User: The target is the Bacillota protein MutT, annotated as a DNA mismatch repair protein: MPKLELTNMVMIQDKQTGKVIVQDRIISWKGLSFPGGHVEENESFVDSAIREVKEETGLDVWNLKSCGVIHWLNNKTLDRYIVFLYKTSDFSGELITDCDEGKHFWMTIEDLTNTPSKNDTTKYLPMFLDGKYSEAFGSWNNDELWEIVYK

The starting design is a 92-residue minibinder: GRRFERLFARLEALGEEALPMGSPEDLVSFKQSKEDRDSPYALLSIAILVVKRTGNTSFVEDLLEVLRERGFSEARLARFRAMLEKAARRAQ

Folding the sequences together gives this model.
Amino acid sequence: MPKLELTNMVMIQDKQTGKVIVQDRIISWKGLSFPGGHVEENESFVDSAIREVKEETGLDVWNLKSCGVIHWLNNKTLDRYIVFLYKTSDFSGELITDCDEGKHFWMTIEDLTNTPSKNDTTKYLPMFLDGKYSEAFGSWNNDELWEIVYK
Amino acid sequence: GRRFERLFARLEALGEEALPMGSPEDLVSFKQSKEDRDSPYALLSIAILVVKRTGNTSFVEDLLEVLRERGFSEARLARFRAMLEKAARRAQ
């Protein structure tokens, strides 16, 4: 039976500087990413994103704006992996900058796009920045991933 | 040492079995972790994948002991255990 896996990713931007919060995870080879995680039982998608940001960064956030979804379809099992994308500039608290899982810091979007990365965060930036797309769709299987298509 | 190497091989085999149940992130993570066979973080990444996708926790105490031998503090080991417990909840 095909499964559905629900996750989130939040771009937190400081309006005064234009910088965004990124994670550089110690146990992850993925390079830089935005905070996020799995949707838990009995919570809304927005509540999940807020909880994940609090757990990972220490920040309280609100007024999350949807930036669409990343949708990965396993073309063998028909499993679906969904990343709900949000952005906000409304936050409070003090950023946890150094933890066992990695480091968090503020970075300009320009520096983020110019940083070599093993993950696909840069290819998802149009979802957060352009306001044109509802979905980044890609197929994969246990051996490979195909290039995403913006919808 | 040899305990680390044996555990890595064991987790690699379990990871191969877990991939059909995994996500696209799991595939990318697993391929890259296999290229860094001396890294305790690569080993931990595979362990999280196996626990998350299969619920198999039979190796967790061996994993923590190998990490302790590599100099990880008890505080860090406790946090890694918590990460593995969170991953196990995803398997249920």
């Amino acid at each position: 039976m095909p499964k559905l896996e629900l996750t989130n990713m939040v771009m937190i931007q400081d309006k005064q500087t234009g910088k965004v919060i990124v994670q550089d995870r110690i146990i992850s080879w993925k390079g830089l990413s935005f905070p996020g995680g799995h949707v838990e039982e009995n919570e809304s998608f927005v509540d999940s994103a807020i909880r994940e940001v609090k757990e990972e960064t220490g920040l309280d956030v609100w007024n999350l704006k949807s930036c669409g979804v990343i949708h990965w379809l396993n073309n063998k099992t028909l499993d679906r992996y969904i990343v709900f994308l949000y952005k906000t500039s409304d936050f409070s608290g003090e950023l946890i900058t150094d933890c066992d899982e990695g480091k968090h810091f503020w970075m300009t979007i320009e520096d983020l796009t110019n940083t070599p990365s093993k993950n696909d965060t840069t290819k998802y930036l149009p979802m957060f920045l352009d306001g044109k797309y509802s979905e980044a769709f890609g197929s994969w299987n246990n051996d490979e991933l195909w290039e995403i298509v913006y919808k | 040492g040899r305990r680390f190497e044996r555990l890595f091989a064991r987790l690699e085999a379990l990871g191969e079995e877990a991939l059909p149940m995994g996500s696209p992130e799991d595939l990318v993570s697993f391929k890259q972790s296999k290229e860094d066979r001396d890294s305790p973080y690569a080993l931990l990444s595979i362990a999280i994948l196996v626990v998350k996708r299969t619920g198999n926790t039979s190796f967790v105490e061996d994993l923590l002991e190998v990490l302790r031998e590599r100099g990880f503090s008890e505080a860090r080991l406790a946090r890694f255990r918590a990460m593995l417990e969170k991953a196990a909840r995803r398997a249920q």

Where does it sit?

Expert: The binder's helix 2 lies against the target's Trp72, Tyr81 and the stretch from Trp140 to Leu145. Helices 3 and 5 meet the target loop carrying Ile26 and Ile27, and helix 5 also reaches Asp100 and Glu101. All structures and binding outcomes here come from computer prediction, not measurement.

User: How does L44M, in helix 3, compare with the start?

Expert: The two are level by the score, so the start remains the working design. Methionine rests on the target's Ile27 as leucine does, although the binder's Met83 loses touch with that residue. Either nonpolar side chain seems adequate.

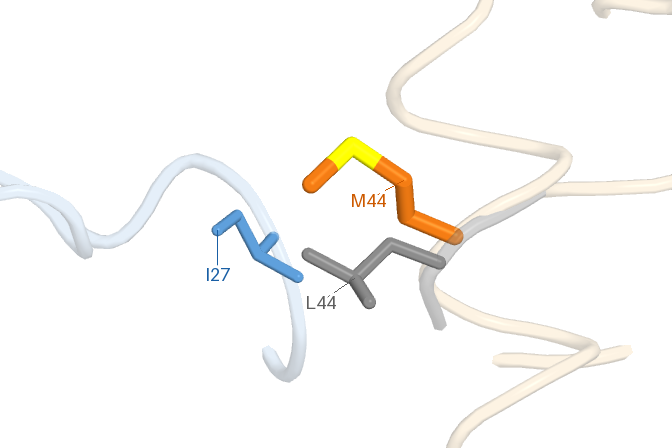
L44M beside the target's Ile27, with the old side chain gray, the new one orange and target residues blue. Each close-up shows one of several predicted models, with close polar atoms joined by dashes; the text goes by what most predictions agree on, which may be fewer bonds.

User: What about S23I with M83A?

Expert: The score is essentially unchanged, and neither is kept. Ile23, just before helix 2, takes over serine's contact with the target's Tyr81. Ala83 gives up methionine's packing on the target's Ile27 and Glu101, and the binder's Glu25 loses its hydrogen bond to Tyr81, with little net cost.

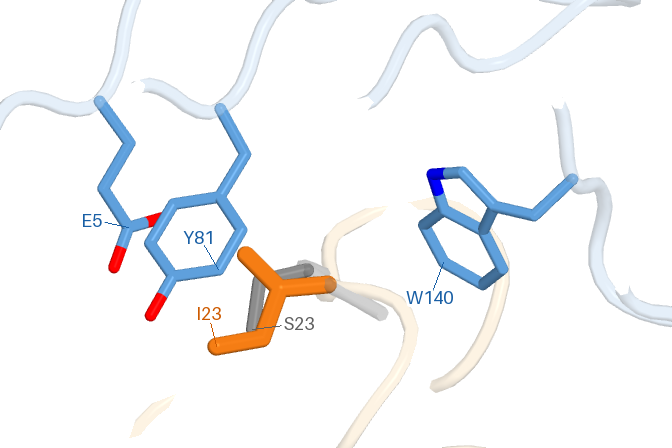
S23I with the target's Glu5, Tyr81 and Trp140.

User: And G22A, in the same loop?

Expert: It is far superior by the score and becomes the working design. Gly22 only grazes the target's Lys3 and Trp140, whereas Ala22 makes a backbone hydrogen bond to Trp140. The binder's Ser29 and Gln32 also gain hydrogen bonds to the backbone of the target's Trp29 and Lys30, though Pro24 and Leu27 shed some packing. Alanine is less flexible than glycine and may steady the loop, seating helix 2 better.

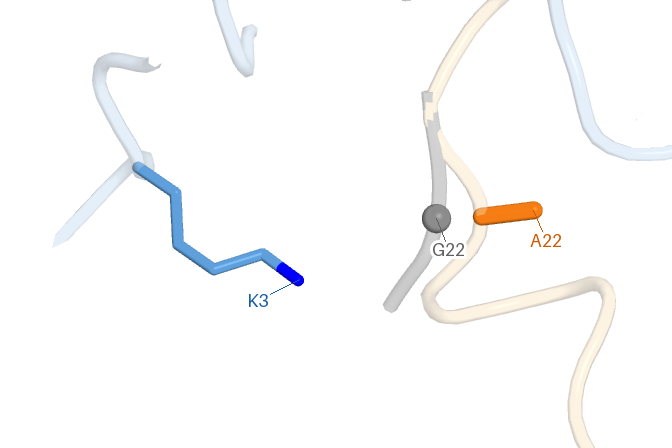
G22A near the target's Lys3.

User: How do S23M and D36E fare together?

Expert: They tie with the working design by the score and are left out. Met23 extends beyond the target's Tyr81 to Lys3, Glu5 and Trp140. Glu36, in the loop after helix 2, keeps aspartate's salt bridge to the target's Lys30 and adds one to Lys118. Helix 2 meanwhile loses contacts along the target's Asp143 to Leu145, possibly cancelling the gains.

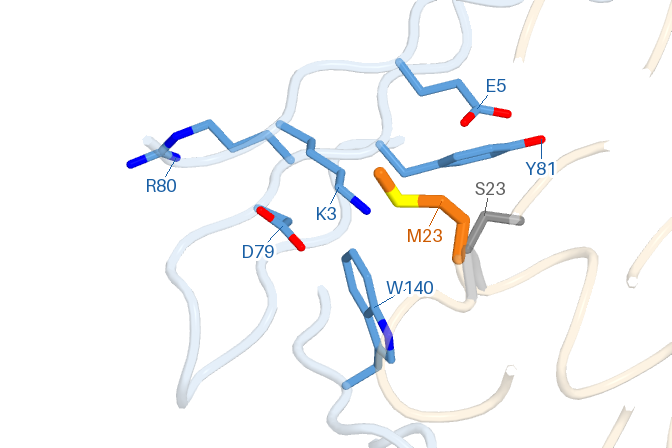
S23M among target residues including Lys3, Glu5, Tyr81 and Trp140.

User: What happens with D36Y and R90E?

Expert: This variant is far inferior by the score, and its placement on the target is uncertain. Tyrosine cannot reproduce Asp36's salt bridge to the target's Lys30, and glutamate reverses the charge of Arg90, which hydrogen-bonds to and rests on the target's His38. Either change could be responsible.

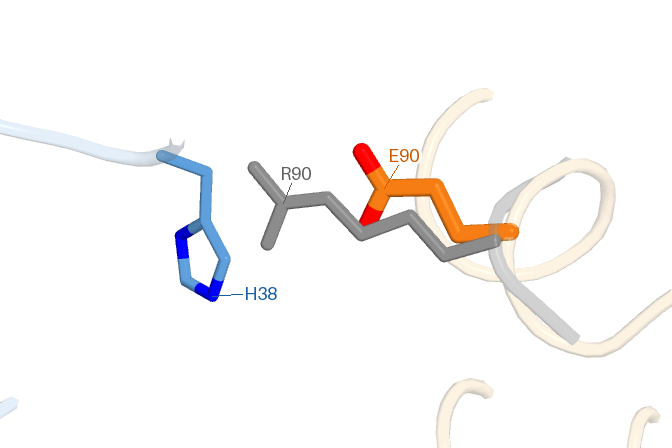
R90E by the target's His38, with the variant overlaid on the earlier design's pose.

User: And L27E with R53P?

Expert: By the score, the pair is far inferior, and the binder shifts position. Leu27 lies against the target's Asn142, Glu144 and Leu145, while Glu27 finds no lasting partner, plausibly because its charge suits neither leucine nor a neighbouring acid. Pro53 removes arginine's salt bridge to the target's Glu5 and may distort helix 3. Their effects cannot be separated.

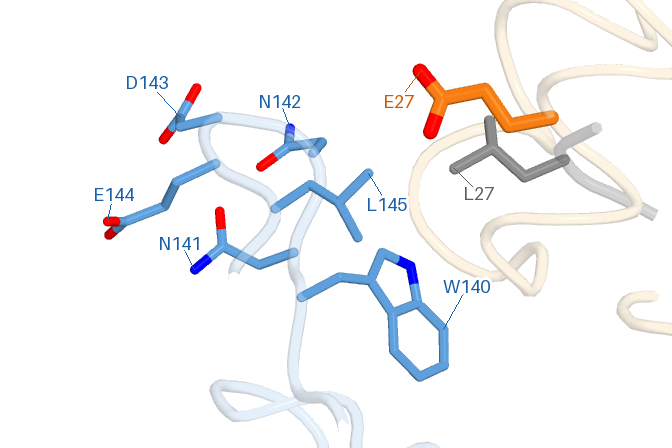
L27E beside the target stretch from Trp140 to Leu145.

User: What do P20E and E25R do?

Expert: They give a variant superior by the score, and both enter the working design. Position 20, in helix 1, just brushes the target's Asn142 either way. The binder's Glu25 has a salt bridge to the target's Arg25 and a hydrogen bond to Tyr81; the new arginine gives these up and lies against the target's Trp29 and Tyr81. Aromatic rings often suit arginine's flat, charged tip, but neither change is tested alone.

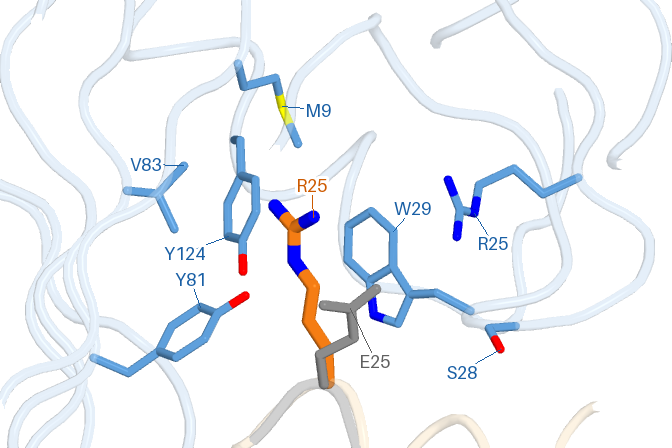
E25R among target residues including Arg25, Trp29 and Tyr81.

User: How about Q32M with R53T?

Expert: That combination is far inferior by the score. Met32 touches the target's Trp29, Lys30 and Lys118 but lacks glutamine's hydrogen bond to the Lys30 backbone. Thr53 loses the salt bridge to the target's Glu5. Added packing apparently cannot replace these polar links.

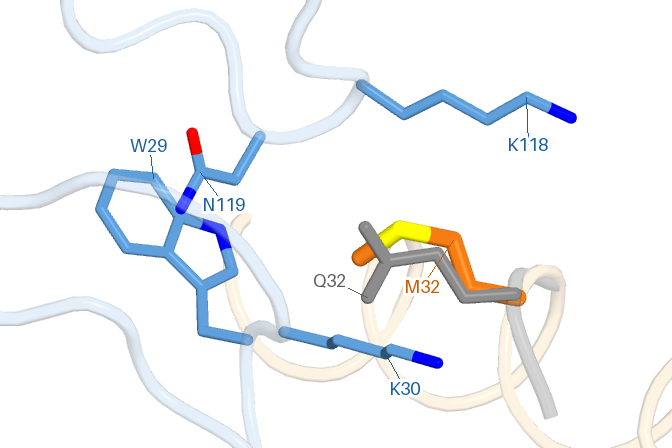
Q32M with the target's Trp29, Lys30, Lys118 and Asn119.

User: And Q32E with Y41L?

Expert: The score puts it far below the working design. Glu32 trades the bond to the target's Lys30 backbone for a salt bridge with Lys118, and the binder's Asp36 loses its own bridge to Lys30. In helix 3, Leu41 keeps tyrosine's contact with the target's Ile26 but misses Ile27. Both changes could contribute.

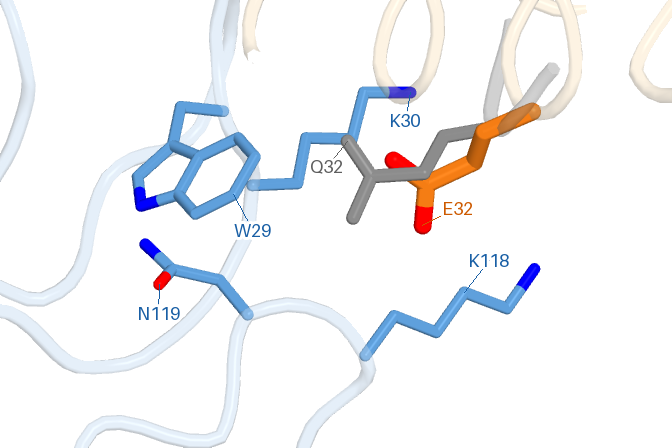
Q32E near the target's Trp29, Lys30 and Lys118.

User: What does Q32A do alone?

Expert: It is plainly inferior by the score. Alanine touches the target's Lys118 but loses glutamine's packing and hydrogen bond at Lys30. The binder's Ser45 also switches from the target's Ile27 to the Ser28 backbone. This single change suggests that glutamine's amide matters: it can donate a hydrogen bond, which alanine, methionine and charged glutamate side chains cannot.

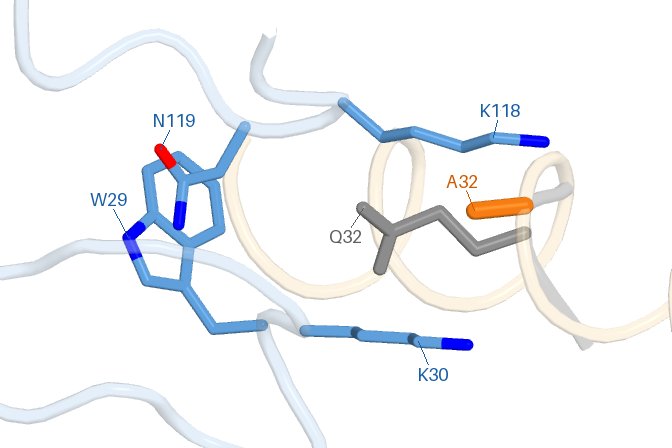
Q32A beside the target's Lys30 and Lys118.

User: What about K31Y and M83H?

Expert: Together they are far inferior by the score, with no reliable pose. In the working design, Lys31 hydrogen-bonds to the backbone of the target's Asp143, and Met83 rests on Ile27 and Glu101. Rigid rings may fit poorly in place of these flexible chains, but which matters more is unresolved.

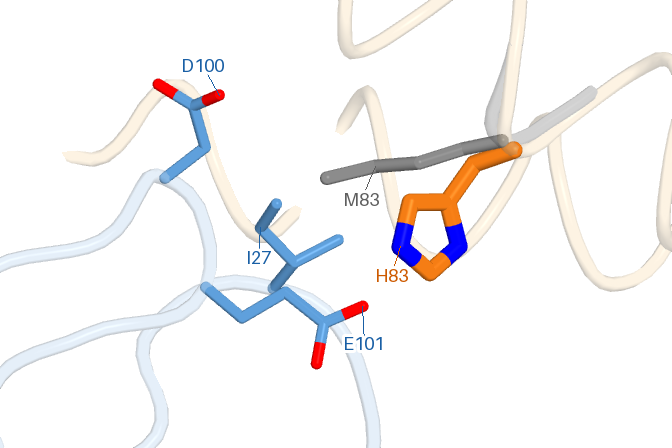
M83H near the target's Ile27, Asp100 and Glu101, with the variant overlaid on the earlier design's pose.

User: How does A22R compare?

Expert: Arginine is inferior to alanine by the score. The backbone hydrogen bond to the target's Trp140 disappears, and a positive charge lands near the target's Lys3. Helix 2 also loses contacts with the target's Asp143 to Leu145. Bulk and repulsion probably unsettle a loop that alanine suits.

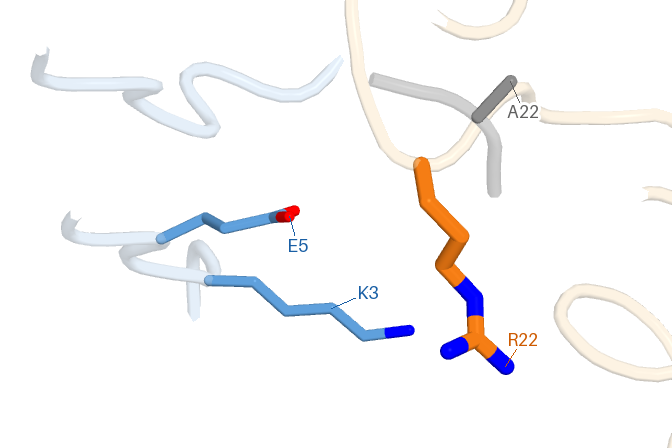
A22R with the target's Lys3 and Glu5.

User: And R25Y?

Expert: By the score, it is inferior. Tyrosine keeps arginine's packing on the target's Trp29 and Tyr81, adds Trp72 and Val83, and hydrogen-bonds to Trp72 and Tyr124. These richer contacts do not explain the drop.

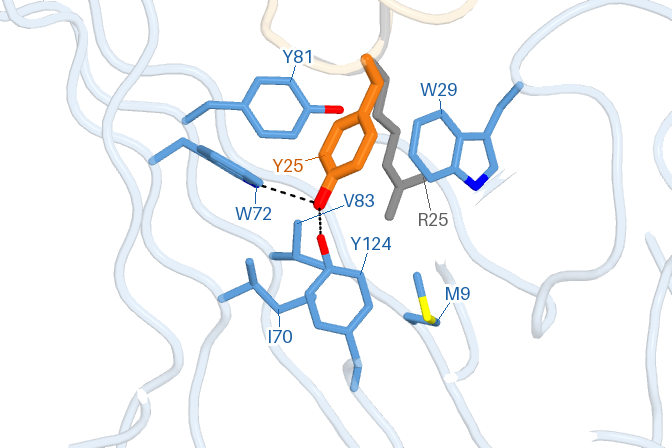
R25Y among target residues including Trp29, Trp72, Tyr81, Val83 and Tyr124.

User: What comes of S45I with Q92V?

Expert: A variant far inferior by the score. Ser45, in helix 3, hydrogen-bonds to the backbone of the target's Ile27; isoleucine has no hydroxyl and only skims Ile26. The binder's Val28 and Gln32 also lose their hold on the target's Trp29 and Lys30. Terminal position 92 has no stable contact either way, making S45I the likelier cause.

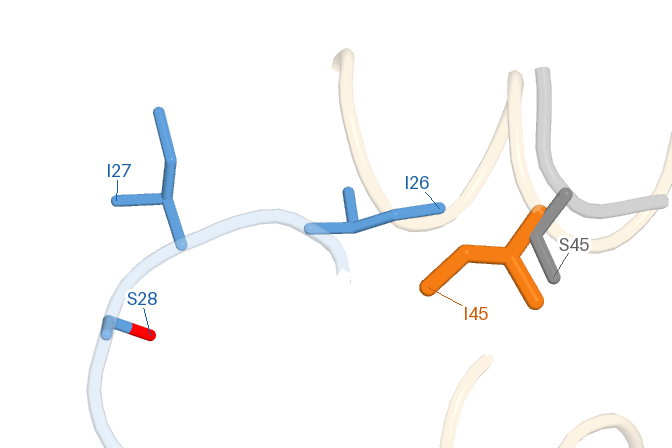
S45I beside the target's Ile26, Ile27 and Ser28.

User: And Q32E with S45D?

Expert: This pair ranks as far inferior by the score. Glu32 loses the bond to the target's Lys30 and hardly reaches Lys118. Asp45 still touches the target's Ile27 but hydrogen-bonds to the Ser28 backbone instead. A charge may be unwelcome against this loop, though losing Gln32 could explain much of the decline.

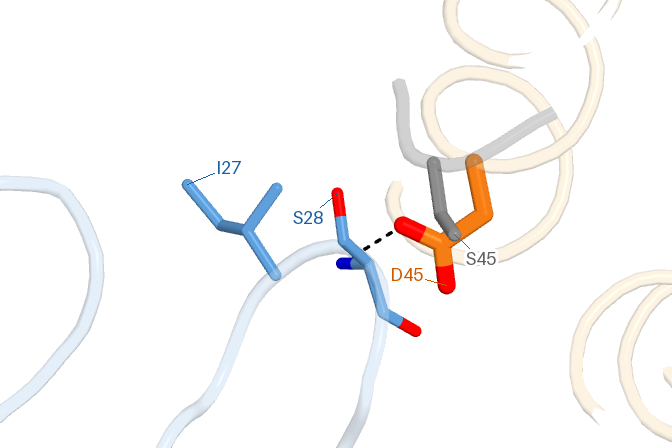
S45D with the target's Ile27 and Ser28.

User: How do D36E and F80Y do?

Expert: They are on a par with the working design by the score, so neither is adopted. Glu36 preserves the salt bridge to the target's Lys30. In helix 5, Tyr80 adds the target's Ile27 to phenylalanine's contact with Asp100, while the binder's Arg76 loses its bridge to Asp100. The binder's Ser45 moves its bond to the target's Ser28, so that switch seems tolerable.

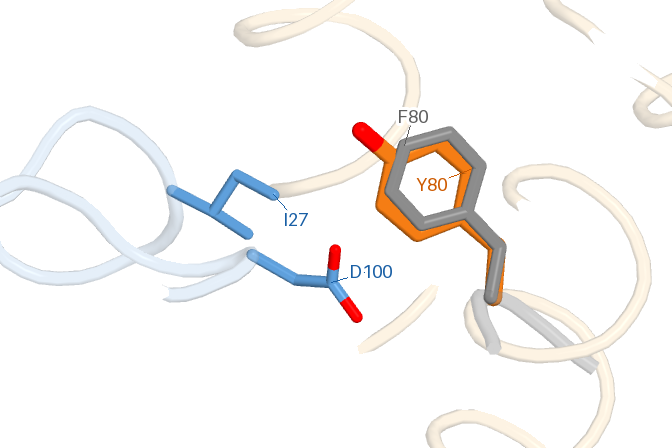
F80Y near the target's Ile27 and Asp100.

User: What about K31R with T57S?

Expert: The variant is superior by the score, and both changes are carried forward. Arg31 makes the same hydrogen bond as lysine to the backbone of the target's Asp143, and loop position 57 stays off the target. Arginine may suit this acidic stretch, but the contacts do not reveal where the gain comes from.

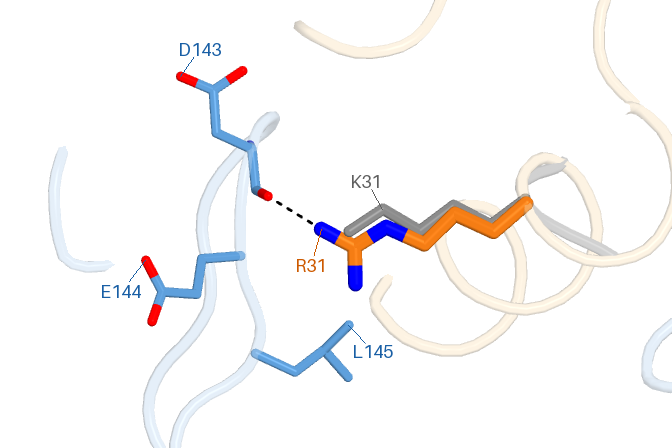
K31R beside the target's Asp143, Glu144 and Leu145.

User: And P24L with F80Y?

Expert: It is far inferior by the score, and no dependable pose emerges. Pro24, early in helix 2, nestles against the target's Trp72, Tyr81 and Trp140, while Phe80 only grazes Ile27. Since F80Y is tolerated alongside D36E, suspicion falls on leucine, which lacks proline's compact, rigid ring.

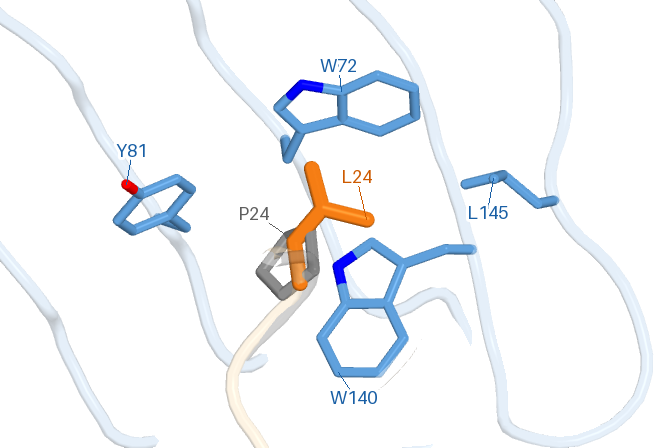
P24L among the target's Trp72, Tyr81, Trp140 and Leu145.

User: Which design comes out best?

Expert: The one carrying P20E, G22A, E25R, K31R and T57S, which is far superior to the start by the score and has a confidently predicted interface: GRRFERLFARLEALGEEALEMASPRDLVSFRQSKEDRDSPYALLSIAILVVKRTGNSSFVEDLLEVLRERGFSEARLARFRAMLEKAARRAQ

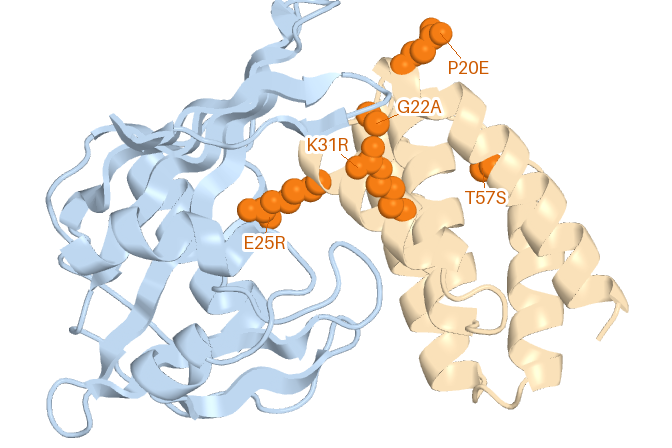
The final complex, with the target pale blue, the binder pale orange and side chains that differ from the start as orange spheres.

User: What does this target want from a binder?

Expert: The predictions favor a well-seated helix 2. The clearest evidence supports alanine at binder position 22, its backbone bonded to the target's Trp140, and glutamine at 32, bonded to the Lys30 backbone. Arginine is preferred over tyrosine at 25, against the target's Trp29 and Tyr81.

Paired changes suggest, less firmly, keeping Pro24 against the target's aromatic cluster, Leu27 on Leu145, and Tyr41 and the small, polar Ser45 at the Ile27 loop. Around these, the predictions favor arginine at 31 for the target's Asp143 backbone, an acid at 36 for Lys30, and arginines at 53 and 90 for Glu5 and His38. Binder positions 23 and 44 appear more forgiving.

They disfavor a bulky positive residue at 22 and losing the amide at 32, and probably a charge at 27 or 45 or replacing Pro24. Extra contacts alone do not promise stronger predicted binding, least of all when they cost a hydrogen bond to the target's backbone.